Researcher: A tryptophan on a strand marks this site on D,D-heptose 1,7-bisphosphate phosphatase from a Gemmatimonadota bacterium.

The target is: MRTNSADQCGMYSALFLDLGGTLVRIEDDEIFTDAAGNVEILPNTVEILMQRAQDFDAIFIITNQSGIEKGTLSIESAKSFIDQVNTATGGIITDYWVCPRIESPYRKPNPNMITGLADKHFVDVKQSVLVGDTEIDQQAAQNAGIGHFIWARDFFKRQD

The 64-residue minibinder, our first baseline, is: MTSEELIQVEKLFDEVFDELVEKYGLDESKRNALYHYMFQNNEDPKAILDTEEAEKFFEEFLKR

Modelled complex:
């Protein structure tokens, strides 16, 4: 929904995206990779992001990856997962935030990754969309004052 | 850098960061933005454990 037709570069200020279960496949609550370290991008993700990218002034990925603190995942791997999505979508990701800690003020459902990226990039969270696949994402959107939360299955038109 | 070293660096950075937030009187959203600017995409996060270097980043961020 447009908020001001005179200012429009897109319909919304920003799109905030969860990573695991939203953009890429998870298995046992962790991001799935094949033997080469490749993620499995979920159905319709690339097509719909490339169609919708012009509706947003900025697109961000925000992700809890406590496997980094637990030692089951490297920060380099987490960044690689994001880079793979960014490459597949033609470079539409403006910025991202990976929270590596089990307990952190930045860990969703706390709003801090959202509000920090919004301040850094001059985003109006009330005119922004968050897409996720869990109640943690929905709560983070509410806590941050995001105007629109959309379930990943609905945003990406998945038959699940 | 190992995942354990990264976590330790982040925790040590929290102490330097809190000093600078207090010195410059940042509100919470600008505090969060600055944290991301200084730490999340930094290729060598150990460099900002030095208070003078961290303050340099603070001042550059505030000018933008």
């Amino acid at each position: 929904m447009r908020t001001n037709s005179a200012d429009q570069c897109g319909m919304y200020s920003a799109l905030f995206l969860d990573l695991g279960g939203t953009l890429v496949r998870i298995e046992d609550d962790e991001i799935f990779t094949d033997a080469a370290g490749n993620v499995e991008i979920l159905p319709n993700t690339v097509e719909i992001l490339m169609q919708r990218a012009q509706d947003f002034d900025a697109i961000f990925i925000i992700t809890n990856q406590s496997g980094i603190e637990k030692g089951t995942l490297s920060i380099e791997s987490a960044k690689s997962f994001i880079d793979q999505v960014n490459t597949a979508t033609g470079g539409i990701i403006t910025d991202y935030w990976v929270c590596p800690r089990i307990e952190s003020p930045y860990r969703k459902p706390n709003p801090n990754m959202i509000t920090g990226l919004a301040d850094k990039h001059f985003v109006d969270v009330k005119q922004s969309v968050l897409v996720g696949d869990t109640e943690i994402d929905q709560q983070a959107a509410q806590n941050a004052g995001i105007g629109h939360f959309i379930w990943a299955r609905d945003f990406f038109k998945r038959q699940d | 850098m190992t995942s354990e070293e990264l976590i330790q660096v982040e925790k040590l950075f929290d102490e330097v960061f809190d000093e600078l937030v207090e010195k410059y009187g940042l509100d919470e959203s600008k505090r969060n933005a600055l944290y991301h600017y200084m730490f999340q995409n930094n290729e060598d996060p150990k460099a900002i454990l030095d208070t003078e270097e961290a303050e340099k980043f603070f001042e550059e961020f505030l000018k933008r």

Modeller: That is the target's Trp97, which meets the binder's second helix. Every structure and outcome here is computed, not measured.

Researcher: In that helix, what about His36 to Asn with Gln40 to Ile?

Modeller: The design is predicted to bind worse. Both original residues lie against the target's Trp97 and hydrogen-bond to its strand's backbone. Isoleucine's side chain cannot make such bonds, but without a reliable pose the cause is unclear.

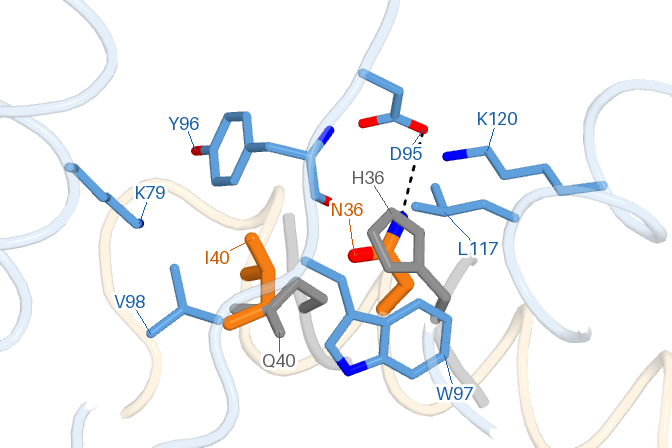
His36 to Asn and Gln40 to Ile near target Trp97, with old side chains gray, new ones orange and target residues blue. The close-ups each come from a single predicted structure, whose polar contacts are dashed; the text counts only contacts that most of the models share.

Researcher: Lys30 to Leu and Tyr37 to Asp, in the same helix?

Modeller: Predicted binding is worse, with no dependable placement. Leucine cannot keep Lys30's salt bridge to target Asp119, while Tyr37 only grazes target Lys120.

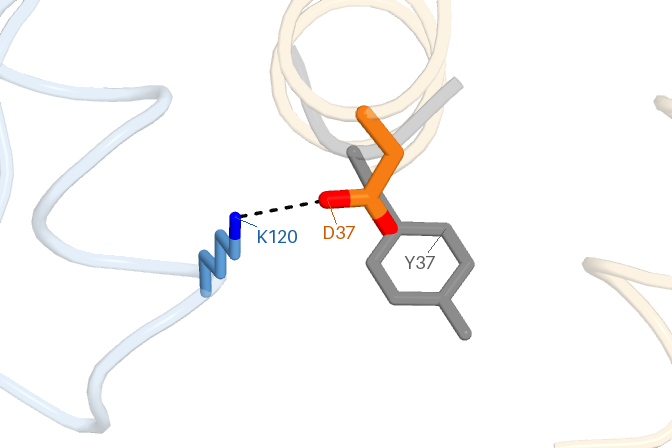
Tyr37 to Asp beside target Lys120.

Researcher: Lys30 to Leu with Gln40 to Ile?

Modeller: This too is predicted to bind worse. It removes polar partners for the target's Asp119, Trp97 and Val98, and the new contacts are unresolved.

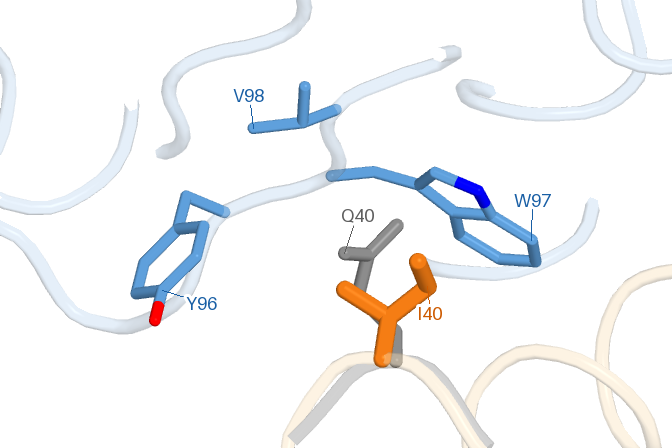
Gln40 to Ile beside target Tyr96, Trp97 and Val98.

Researcher: In the first helix, Leu6 to Tyr and Glu10 to Lys?

Modeller: The pair is predicted to bind worse. Leu6 rests on target Ile75, and Glu10 forms a salt bridge with target Arg101. Lysine might repel that arginine, though the pose is uncertain.

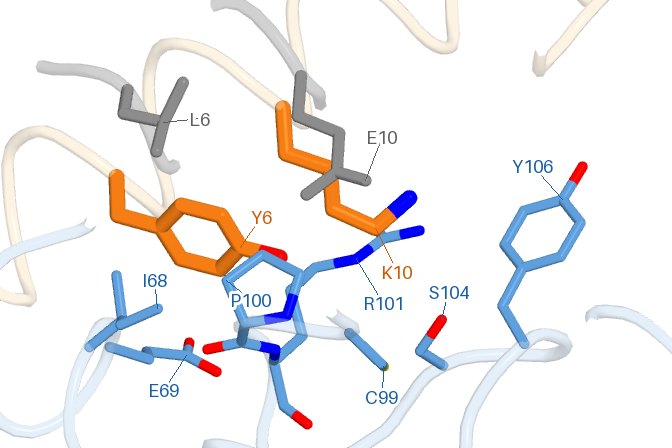
Leu6 to Tyr and Glu10 to Lys, overlaid on the baseline pose near target Pro100 and Arg101.

Researcher: Leu6 to Glu with nearby Lys11 to Gln?

Modeller: Worse binding is predicted, with no settled pose. Plausibly, a charge suits the target's hydrophobic Ile75 poorly, and neutral glutamine cannot replace Lys11's salt bridge to target Glu69.

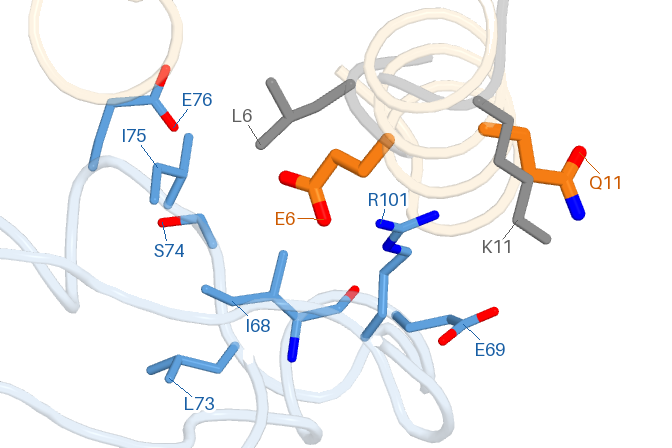
Leu6 to Glu and Lys11 to Gln, overlaid on the baseline pose near target Ile75 and Glu69.

Researcher: Glu10 to Asp, plus Ala33 to Gln in the second helix?

Modeller: It is predicted to bind worse and cannot be placed reliably. The shorter aspartate may struggle to reach target Arg101, and glutamine may crowd alanine's spot against target Gly116, Asp119 and Lys120.

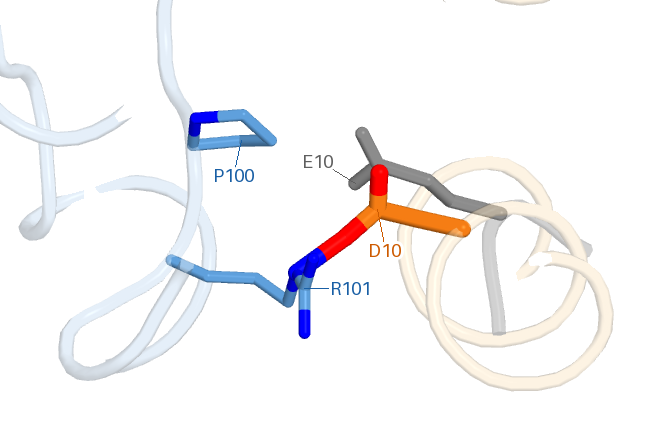
Glu10 to Asp beside target Pro100 and Arg101.

Researcher: Ser29 to Thr and Asn32 to His, early in the second helix?

Modeller: Together they are predicted to bind worse. Ser29 hydrogen-bonds to target Asp119, while Asn32 bonds to target Thr115 and touches Tyr106 and Asn112. The added bulk may fit poorly, but no trustworthy pose shows this.

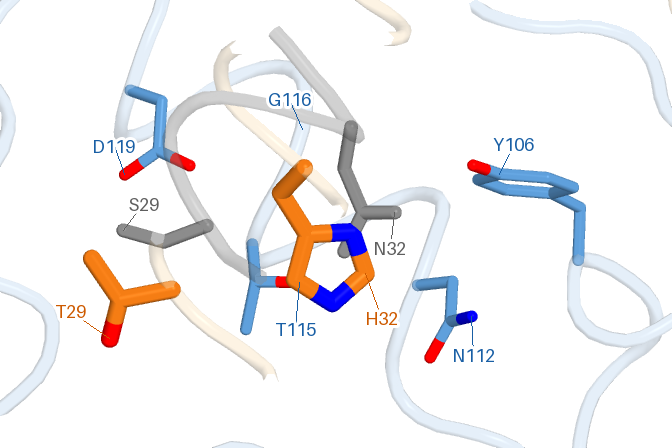
Ser29 to Thr and Asn32 to His near target Tyr106, Thr115 and Asp119.

Researcher: Leu6 to Tyr, with Tyr35 to Phe in the second helix?

Modeller: This design is predicted to bind better and becomes the baseline. Tyr6 keeps target Ile75 and also reaches Pro100, perhaps burying more hydrophobic surface. Phe35 retains the contacts with target Trp97 and Tyr106, so the hydroxyl seems dispensable. Binder Ile7 also gains target Ile68. Neither substitution can claim the credit alone.

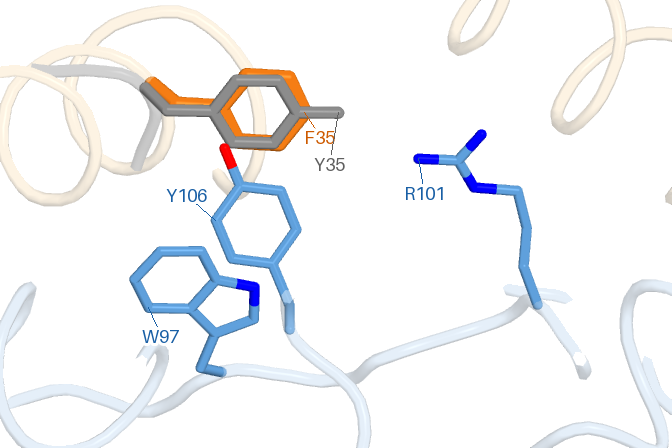
Tyr35 to Phe beside target Trp97 and Tyr106.

Researcher: Ser3 to Gly in the first helix, with Gln40 to Ile?

Modeller: Better binding is predicted, and both carry forward. Gly3 loses serine's hydrogen bond to target Leu73. Ile40 lays a hydrophobic side chain on target Trp97 but gives up the bond to Val98's backbone. Binder Met1 gains a backbone hydrogen bond to target Glu76, while binder Lys11 loses its salt bridge. These contacts do not readily explain the gain.

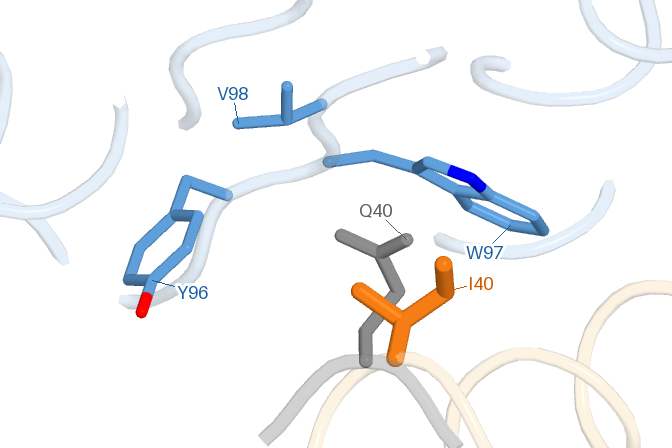
Gln40 to Ile near target Tyr96, Trp97 and Val98.

Researcher: Ser29 to Asn with Tyr37 to Asp?

Modeller: That is predicted to bind far worse. Asn29 still touches target Asp119 but loses the hydrogen bond. Asp37 forms a salt bridge with target Lys120, where tyrosine has no steady contact, while binder Ala33 leaves target Gly116. The size of the drop is unexplained.

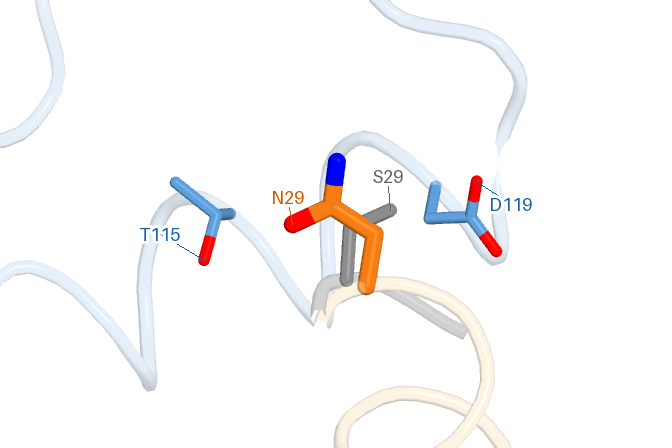
Ser29 to Asn beside target Thr115 and Asp119.

Researcher: Asp14 to Ser in the first helix, with Phe35 to Leu?

Modeller: Predicted binding is much worse, without a credible pose. Serine cannot keep Asp14's salt bridge to target Arg101, and leucine lacks the ring that meets target Trp97 and Tyr106. Either loss could matter.

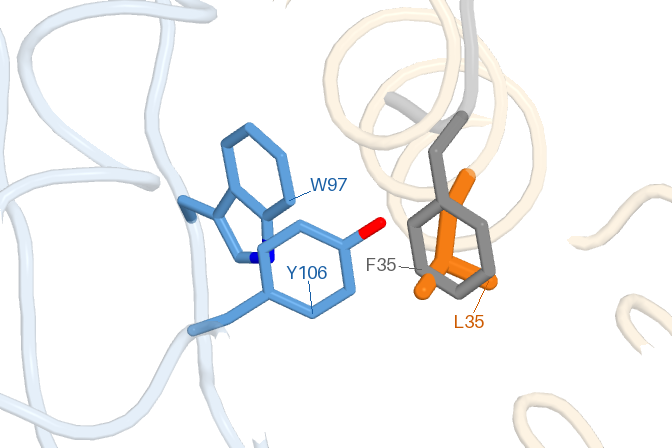
Phe35 to Leu, overlaid on the baseline pose beside target Trp97 and Tyr106.

Researcher: Met1 to Arg at the binder's tip, with Phe35 to Val?

Modeller: Again the design is predicted to bind far worse, and its placement is uncertain. Met1 bonds to target Glu76 through its backbone, which arginine could also offer, so suspicion falls on losing the aromatic ring.

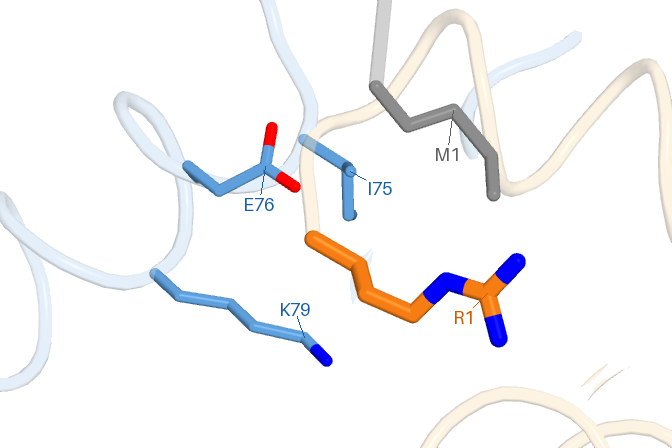
Met1 to Arg, overlaid on the baseline pose near target Glu76.

Researcher: Ser29 to Asn with His36 to Asn?

Modeller: This combination is predicted to bind better, making it the baseline. Asn29 touches target Asp119 without serine's hydrogen bond. The smaller Asn36 loses target Leu117 but keeps Trp97 and the hydrogen bonds to Tyr96's backbone and Lys120. Binder Glu28, Tyr37 and Ile40 gain contacts with target Asn112, Lys120 and Lys79 respectively, so the helix may sit more snugly. Asn36 and Ile40 fare worse together in the starting design, so context appears to matter.

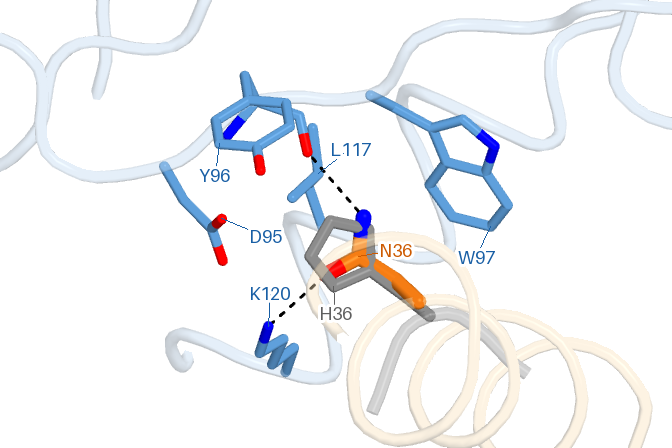
His36 to Asn among target Tyr96, Trp97, Leu117 and Lys120.

Researcher: Glu19 to Ala in the first helix, and Asn41 to Ser in the second?

Modeller: Far worse binding is predicted. Position 19 has no steady target contact either way. Ser41 keeps the hydrogen bond to target Asp95 and adds one to Lys120, while binder Ala33 and Phe61 lose target Gly116 and Lys120 respectively. That lost packing may contribute.

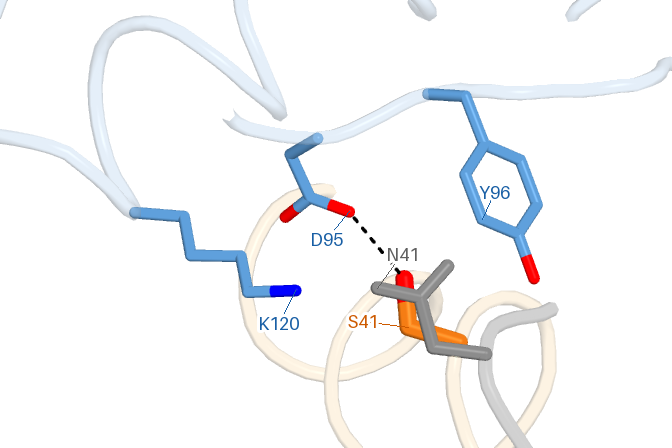
Asn41 to Ser beside target Asp95 and Lys120.

Researcher: Tyr37 to Asp, with Asn42 to Ala in the following loop?

Modeller: The design is predicted to bind much worse, with no reliable pose. It removes a ring now resting on target Lys120, whereas Asn42 only brushes target Lys79.

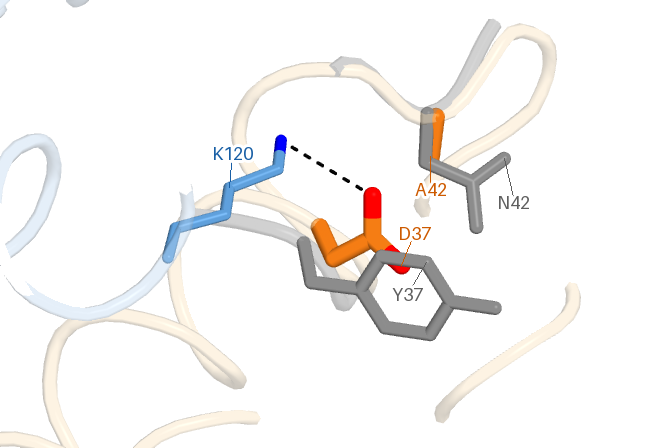
Tyr37 to Asp and Asn42 to Ala, with target Lys120.

Researcher: And Lys30 to Leu with Tyr37 to Asp on this baseline?

Modeller: It is predicted to bind far worse, and its contacts are unresolved. Lys30 now hardly reaches target Asp119, so Asp37 is the likelier cause, though it never appears alone.

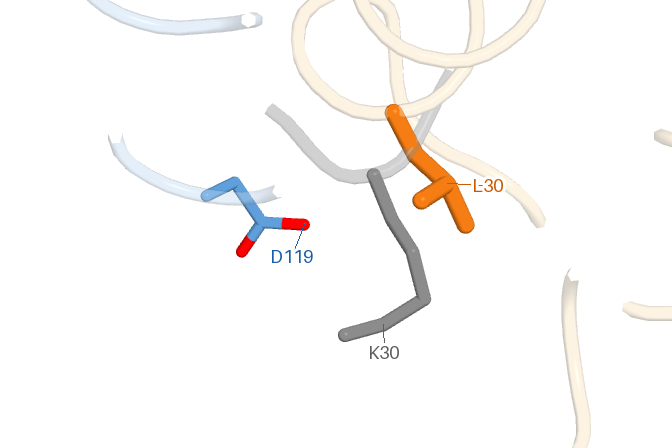
Lys30 to Leu, overlaid on the baseline pose near target Asp119.

Researcher: Which design comes out best overall?

Modeller: The one carrying Ser3 to Gly, Leu6 to Tyr, Ser29 to Asn, Tyr35 to Phe, His36 to Asn and Gln40 to Ile. It is predicted to bind far better than the start, with a confidently modelled interface.

Its sequence is: MTGEEYIQVEKLFDEVFDELVEKYGLDENKRNALFNYMFINNEDPKAILDTEEAEKFFEEFLKR

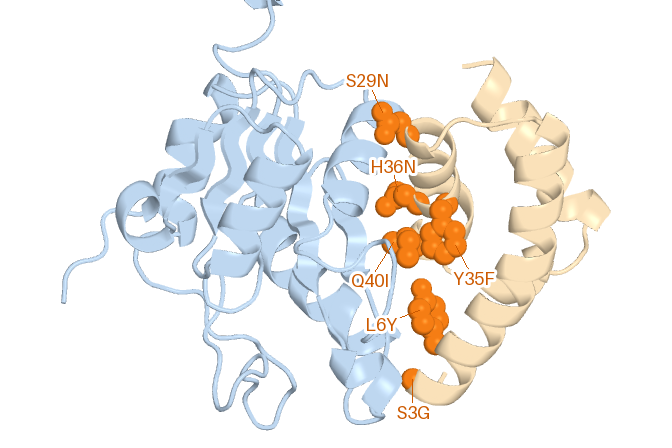
The final complex, with the target pale blue, the binder pale orange and the substituted side chains as orange spheres.

Researcher: What does this target want from a binder?

Modeller: The predictions favor a hydrophobic centre with polar contacts around it. The binder's aromatic Phe35 and aliphatic Ile40 cover target Trp97, while binder Asn36 and Asn41 hydrogen-bond to its strand. Small Ala33 fits against target Gly116, and Tyr37 lies on target Lys120. On the binder's first helix, Tyr6 and Ile7 cover target Pro100, and acidic Glu10 and Asp14 pair with target Arg101.

They disfavor designs that lose the ring at binder position 35, put aspartate at 37 or serine at 41, enlarge 33, place an acid at 6 or alter the acids at 10 and 14. Each of these preferences is inferred from paired substitutions, and an extra salt bridge or hydrogen bond does not ensure better predicted binding.